Researcher: The target is a DUF2007 domain-containing protein from the Terrabacteria group, possibly just one domain of it: MARPKTLVAAAEFDDRSQAEEAWALLNDAGIPANVETDPGPLGRRVVSRVFVHRRDLDEAQRVLTPYVTGLG

The starting antibody Fv, numbered sequentially along each chain, is: VH: QVQLPESGPRLVKPSETLSLTCSVSGESITNKHYAWTWIRQHPGKGLEWIGNIYSKGVRIYSPSLKTRLTISIDTSKNQFYLRLNSATAADTAVYYCARILIIKLSDLIVLQSMDVWGQGTTVTVSS VL: DIVMTQSPLSLPVTPGEPASISCRSSQSVVDDDGNNLLDWYLQKPGQSPQLLIYLASNRFSGVPDRFSGSGSGTYFTLKISRVEAEDVGVYYCMQSIKNPWTFGQGTKVEIK

Backbone model:
Amino acid sequence: MARPKTLVAAAEFDDRSQAEEAWALLNDAGIPANVETDPGPLGRRVVSRVFVHRRDLDEAQRVLTPYVTGLG
Amino acid sequence: QVQLPESGPRLVKPSETLSLTCSVSGESITNKHYAWTWIRQHPGKGLEWIGNIYSKGVRIYSPSLKTRLTISIDTSKNQFYLRLNSATAADTAVYYCARILIIKLSDLIVLQSMDVWGQGTTVTVSS
Amino acid sequence: DIVMTQSPLSLPVTPGEPASISCRSSQSVVDDDGNNLLDWYLQKPGQSPQLLIYLASNRFSGVPDRFSGSGSGTYFTLKISRVEAEDVGVYYCMQSIKNPWTFGQGTKVEIK
């Protein structure tokens, strides 16, 4: 399934549950997001990413920063 | 006295994978107040940020490199890694690992500054 | 990307005299709480960079008080009140408000 070019990854996770927590934070902030789990750029490694619209990327990363840095 | 020596091959052939290790001593890489980063310095140029890895494995990459880039962590060895596949001459640089000091400024704002740097390792991509 | 532009690129100085380096960002580096997410780093000859200033104006631990940072928004200044021989090297500003994090091109400070 091809991802629209307007969607960009805001962060990459080894654990899908972390990506889903990030998704929940974005939804709480009113930012539409999707979680996808697929092989990483180097093949068999499984990764989860949270995708947002390109126009929302800056705001999404600001909202996610406390979670990503382990402060929330 | 935290130290972050970088190691890995100094010569990489075009199209092959550039792989580096940062060995952290004097501090646990699982400490939540720190994160870890790779930065490179091209010949005759300034500094370029590559990407961050956080204590639980969350990664944020530079957009220009993200399709070729993997940063990973091994907590049992207290090391984190850089892999950059499909190397070209443009990847020739001095590579630094560094520690990011994380300080909560507010509920939404976090300081992230590189307070400890490795000594740097030169990687040349050439035939 | 936020482009960080430093001036001057080369700054020859006489020991004991002041030095001033400017850094301009193509977009604001101010967060929603008014913090300027701007760092200054010094790379001495043959060494790795070291943190001097964070949040535009705060000296990192162990940095001499002859170093001071100021500015806000898109324009920042690093000043050395009296340059010493150990202050030679390349100074970089860096912003961390937006991915990718970006550095200025560097200002080389050297003794005349």

Modeller: All structures and effects on binding here are predictions rather than measurements, so they may be mistaken.

Researcher: The first candidate is H:R59P, in CDR-H2 of the heavy chain. What does H:Arg59 touch, and what happens without it?

Modeller: The starting design has no reliable placement on the target, so I can't name a partner. The candidate underperforms in silico and is also unplaced. Proline removes a positive charge and a backbone hydrogen-bond donor, and either might matter. The start remains the working design.

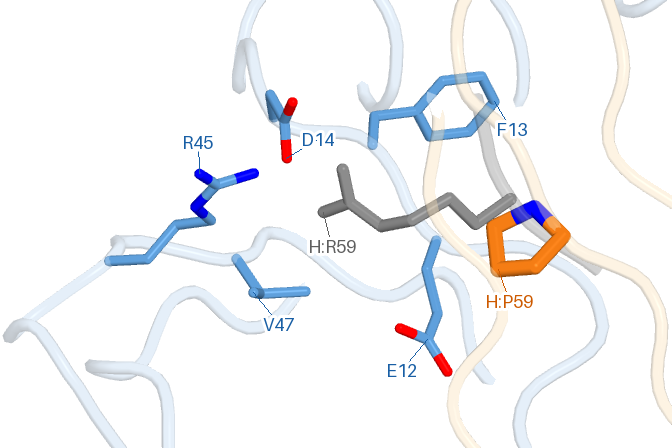
H:R59P is shown near target Glu12, Phe13 and Asp14, with the old side chain gray, the new one orange and target residues blue. In every panel, a dashed line is a polar contact in that particular model; the description keeps to bonds found in a majority of the models.

Researcher: What about H:Y54H, in the same loop?

Modeller: H:Tyr54 has no dependable contacts to report, and histidine underperforms in silico, so we discard it. Its smaller, more polar ring might bury less surface, but the complex is too uncertain to tell.

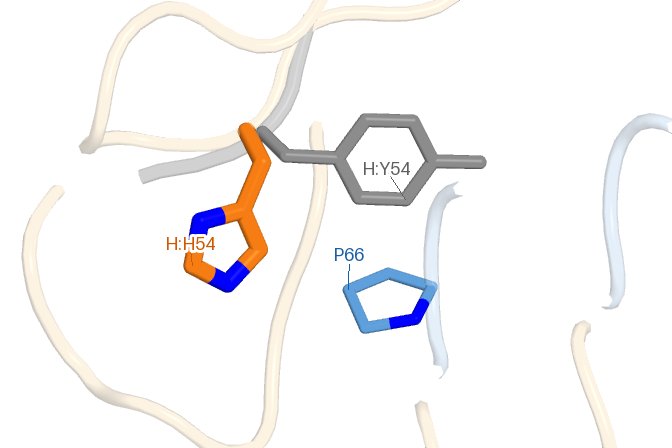
H:Y54H is shown with target Pro66, the old binder laid onto the new pose.

Researcher: Does H:L108F, in CDR-H3, change anything?

Modeller: The partners of H:Leu108 are likewise unknown. The candidate holds level in silico, with its position on the target still unresolved. One hydrophobic side chain seems about as acceptable as the other, and leucine stays.

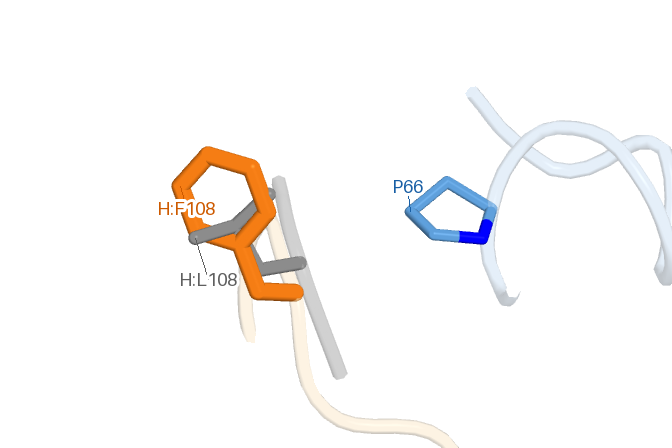
H:L108F is shown beside target Pro66.

Researcher: Suppose we combine H:K32R in CDR-H1 with H:Y54W.

Modeller: Neither original residue can be assigned a contact. Together the substitutions underperform in silico, and no trustworthy complex emerges. Both add bulk while keeping the general chemistry, but I can't apportion the loss. We keep neither.

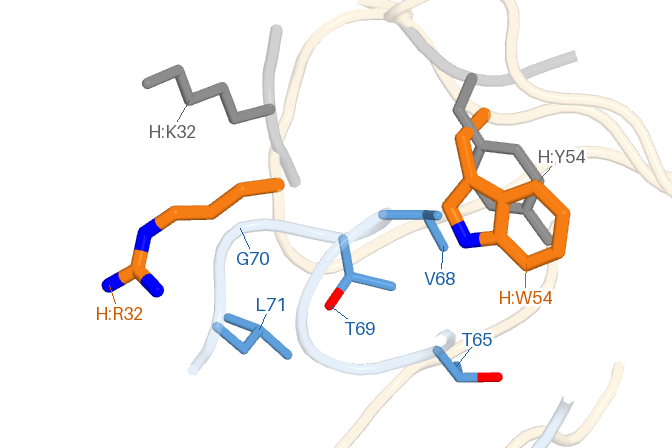
H:K32R and H:Y54W are shown with target Thr65 and Val68 through Leu71.

Researcher: And H:V58Q with H:R59H, side by side in CDR-H2?

Modeller: Again, what the old residues touch is uncertain. This pair underperforms in silico and remains without a credible placement. It makes a hydrophobic position polar and largely removes the neighbouring charge, and either could be responsible. The working design is unchanged.

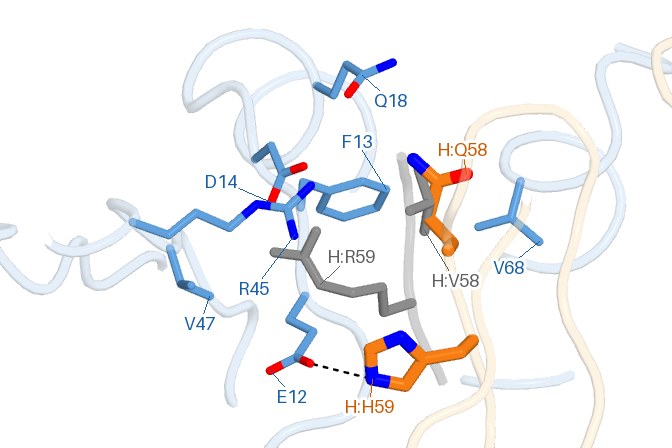
H:V58Q and H:R59H are shown among target residues including Glu12, Phe13, Asp14 and Val68.

Researcher: How does H:V110L fare in CDR-H3?

Modeller: I can't locate H:Val110 against the target with confidence. Leucine underperforms in silico and is dropped. There are no reliable new contacts to explain why this small extension is unhelpful.

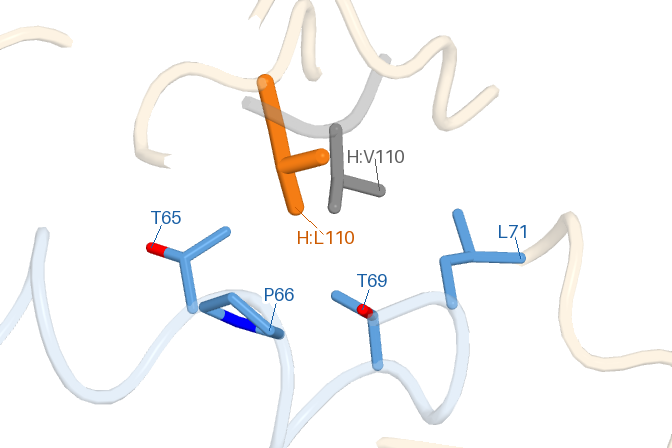
H:V110L is shown with target Thr65, Pro66, Thr69 and Leu71.

Researcher: Further along that loop, what does H:Q112F do?

Modeller: H:Gln112 has no established partner. Phenylalanine outperforms it in silico, and the antibody now takes up a credible position on the target. H:Phe112 rests against target Thr65 and Thr69, about a turn apart on a helical stretch. Threonines offer methyl groups as well as hydroxyls, so a nonpolar ring probably covers this patch better than a flexible amide. This becomes the working design.

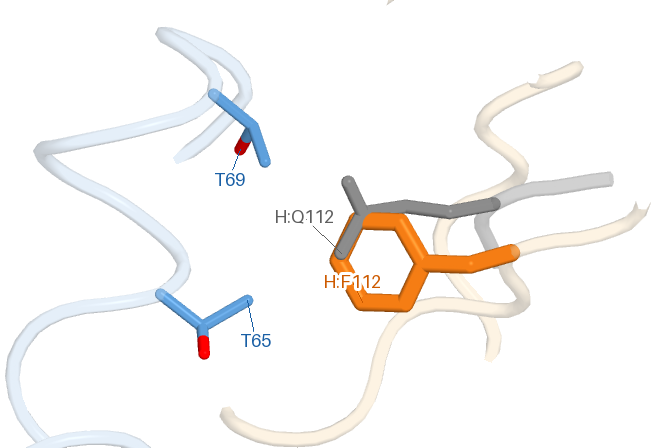
H:Q112F is shown with target Thr65 and Thr69.

Researcher: From there, what happens with H:V58P plus H:Y61F?

Modeller: H:Val58 nestles against target Phe13 and Val68, while H:Tyr61 lies against target Glu12 and hydrogen-bonds to it. The combination underperforms by a wide margin in silico, and the placement becomes unreliable again. Proline may distort CDR-H2 where it meets the target strand, and phenylalanine lacks the tyrosine hydroxyl. Their effects can't be separated, and both are discarded.

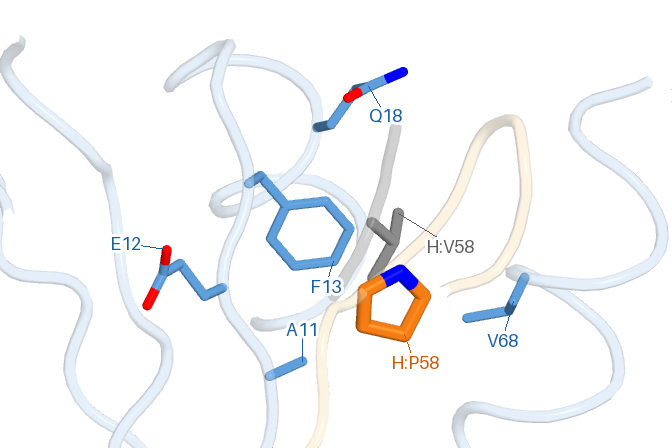
H:V58P is shown with target Ala11, Glu12, Phe13, Gln18 and Val68.

Researcher: On the light chain, what about L:N99S in CDR-L3?

Modeller: L:Asn99 only grazes target Asp58 and Gln61. In silico the candidate is essentially unchanged. Serine brushes the same residues, which suggests a peripheral position where either small polar side chain will do. We retain asparagine.

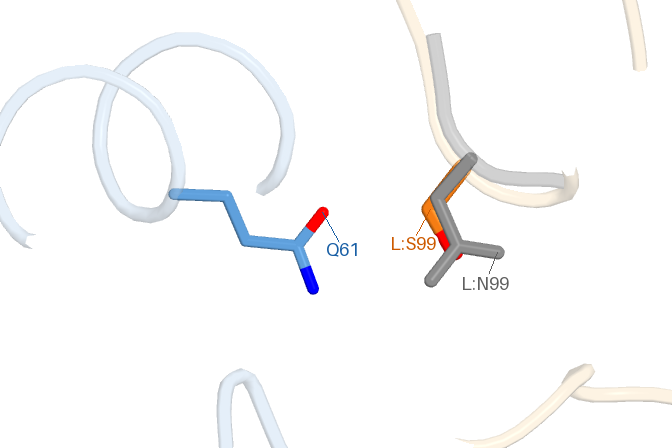
L:N99S is shown beside target Gln61.

Researcher: How about H:Y61H together with H:D107Q?

Modeller: H:Tyr61 has that hydrogen bond and close contact with target Glu12, and H:Asp107, in CDR-H3, just skims target Pro66. The pair outperforms the working design in silico, so both are carried forward. H:His61 now makes only slight contact with Glu12, while H:Gln107 lightly touches Pro66 and Gly72.

Such faint contacts don't explain the gain. Removing a negative charge near the target's C-terminus might help, but neither substitution is tested alone. The tyrosine's hydrogen bond does seem dispensable, at least in this combination.

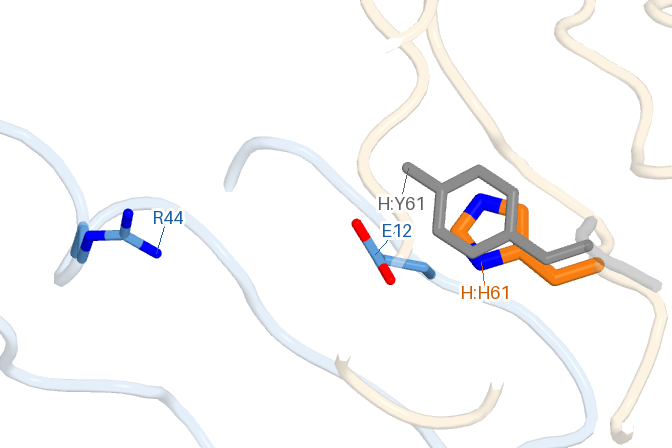
H:Y61H is shown with target Glu12 and Arg44.

Researcher: What does H:I60Y do in CDR-H2?

Modeller: H:Ile60 sits against target Ala11, on the strand. In silico, tyrosine underperforms severely, and the complex can no longer be placed with confidence. A broad, rigid ring may not fit the space beside that alanine. Isoleucine stays.

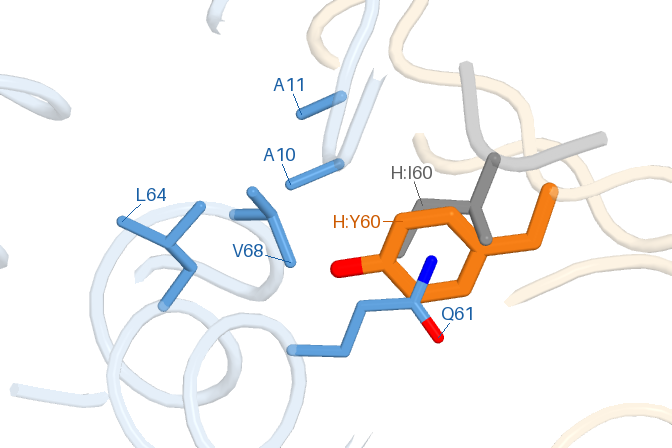
H:I60Y is shown with target Ala10, Ala11, Gln61, Leu64 and Val68.

Researcher: And H:I60M at the same position?

Modeller: Starting again from isoleucine against target Ala11, this candidate comes out even in silico. Methionine keeps that contact and also reaches target Gln61 and Val68. Its flexible chain can presumably adapt where a ring cannot, yet the added contacts bring no predicted advantage. The working design stands.

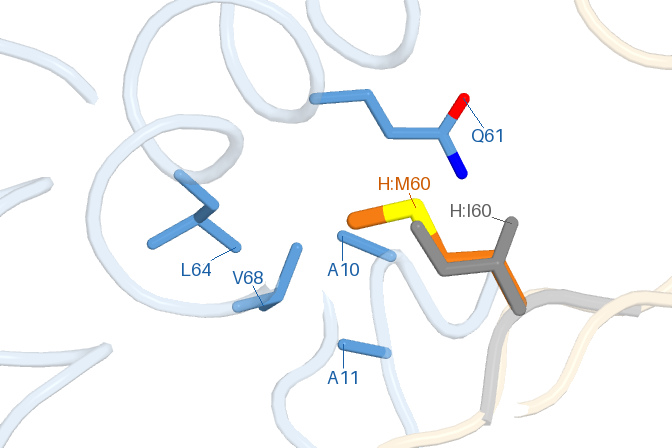
H:I60M is shown with target Ala10, Ala11, Gln61, Leu64 and Val68.

Researcher: Now that its contacts can be described, what about H:R59K?

Modeller: H:Arg59 lies along target Glu12, makes a backbone-to-backbone hydrogen bond with it, and forms salt bridges with both Glu12 and Asp14. Lysine underperforms sharply in silico, leaving no dependable placement, and we reject it.

Lysine retains the charge and the backbone donor, so those alone appear insufficient. Arginine's longer reach and flat guanidinium group probably let it engage both carboxylates. That also fits the earlier losses with proline and histidine, although histidine came with another substitution.

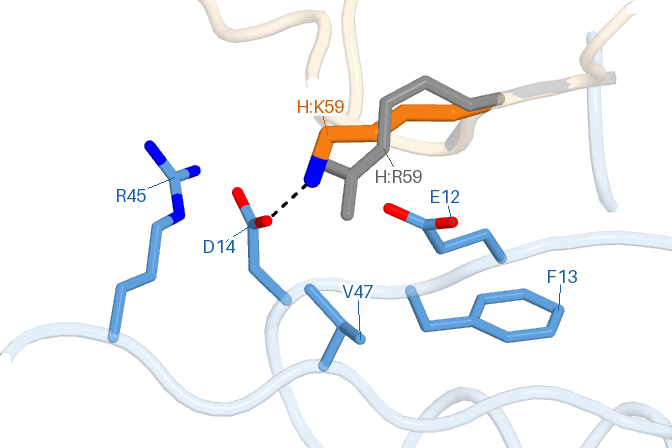
H:R59K is shown with target Glu12, Phe13, Asp14, Arg45 and Val47.

Researcher: Back in CDR-H3, how does H:V110Y do?

Modeller: H:Val110 leans on target Thr65. With tyrosine, the candidate outperforms the working design by a large margin in silico and replaces it. H:Tyr110 keeps Thr65, spreads across target Pro66 and Leu71, and hydrogen-bonds to the backbone of Gly72.

The ring likely bridges the helix and the tail beyond it, with the hydroxyl supplying a polar anchor. Leucine offers neither feature, which may be why it doesn't help here, though it was tried in the starting design.

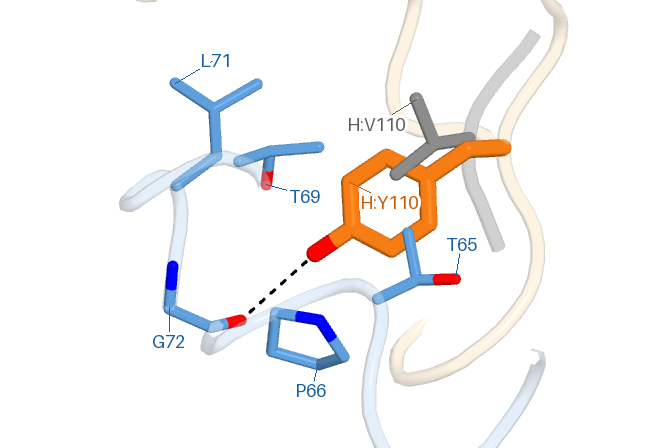
H:V110Y is shown with target Thr65, Pro66, Thr69, Leu71 and Gly72.

Researcher: What follows from H:I102P, near the beginning of that loop?

Modeller: H:Ile102 is in close contact with target Thr69 and Leu71. Proline underperforms heavily in silico and isn't kept. It still meets Leu71 but loses Thr69. Elsewhere, H:Lys56 loses its hydrogen bond to the backbone of target Tyr67, and H:Tyr110 loses its bond to Gly72.

H:Phe112 gains contact with target Thr65, and L:Asn99 gains a backbone hydrogen bond to target Asp58, but these evidently don't compensate. Proline probably reshapes the loop and shifts the wider interface.

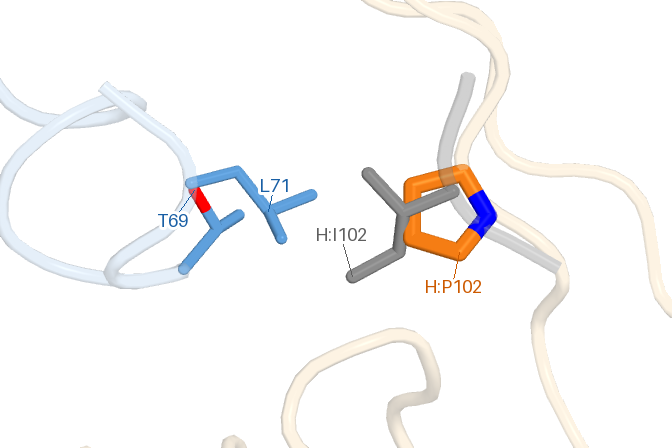
H:I102P is shown with target Thr69 and Leu71.

Researcher: Which design is best overall?

Modeller: The one carrying H:Y61H, H:D107Q, H:V110Y and H:Q112F. It far outperforms the start in silico, although its predicted interface is only moderately confident. Its sequence is: VH: QVQLPESGPRLVKPSETLSLTCSVSGESITNKHYAWTWIRQHPGKGLEWIGNIYSKGVRIHSPSLKTRLTISIDTSKNQFYLRLNSATAADTAVYYCARILIIKLSQLIYLFSMDVWGQGTTVTVSS VL: DIVMTQSPLSLPVTPGEPASISCRSSQSVVDDDGNNLLDWYLQKPGQSPQLLIYLASNRFSGVPDRFSGSGSGTYFTLKISRVEAEDVGVYYCMQSIKNPWTFGQGTKVEIK

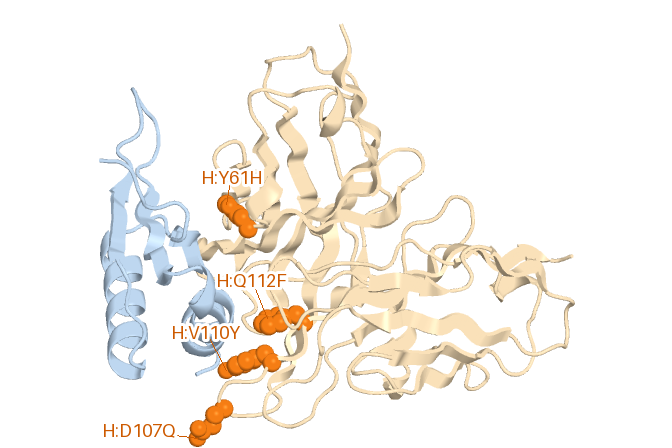
The whole final complex is shown with the target pale blue, the binder pale orange and side chains that differ from the start as orange spheres.

Researcher: So what does this target want from a binder?

Modeller: The predictions favor covering its C-terminal helix and tail with aromatic and aliphatic side chains. H:Tyr110 spans target Thr65, Pro66 and Leu71, H:Phe112 meets Thr69, and H:Ile102 lies against Thr69 and Leu71. H:Tyr54, H:His33 and H:Leu108 extend that cover. Hydrogen-bond donors suit the exposed backbone there: H:Lys56 reaches target Tyr67, H:Lys32 reaches Gly70, and H:Lys104 and H:Tyr110 reach Gly72.

Along the target strand, they favor arginine at H:59 for Glu12 and Asp14, flanked by nonpolar, nonaromatic residues, with valine at H:58 and isoleucine or methionine at H:60. The light chain adds a salt bridge from L:Lys98 to target Asp58, though no candidate tests it.

They argue against proline in these contact loops, tyrosine at H:60, and treating lysine as interchangeable with arginine at H:59.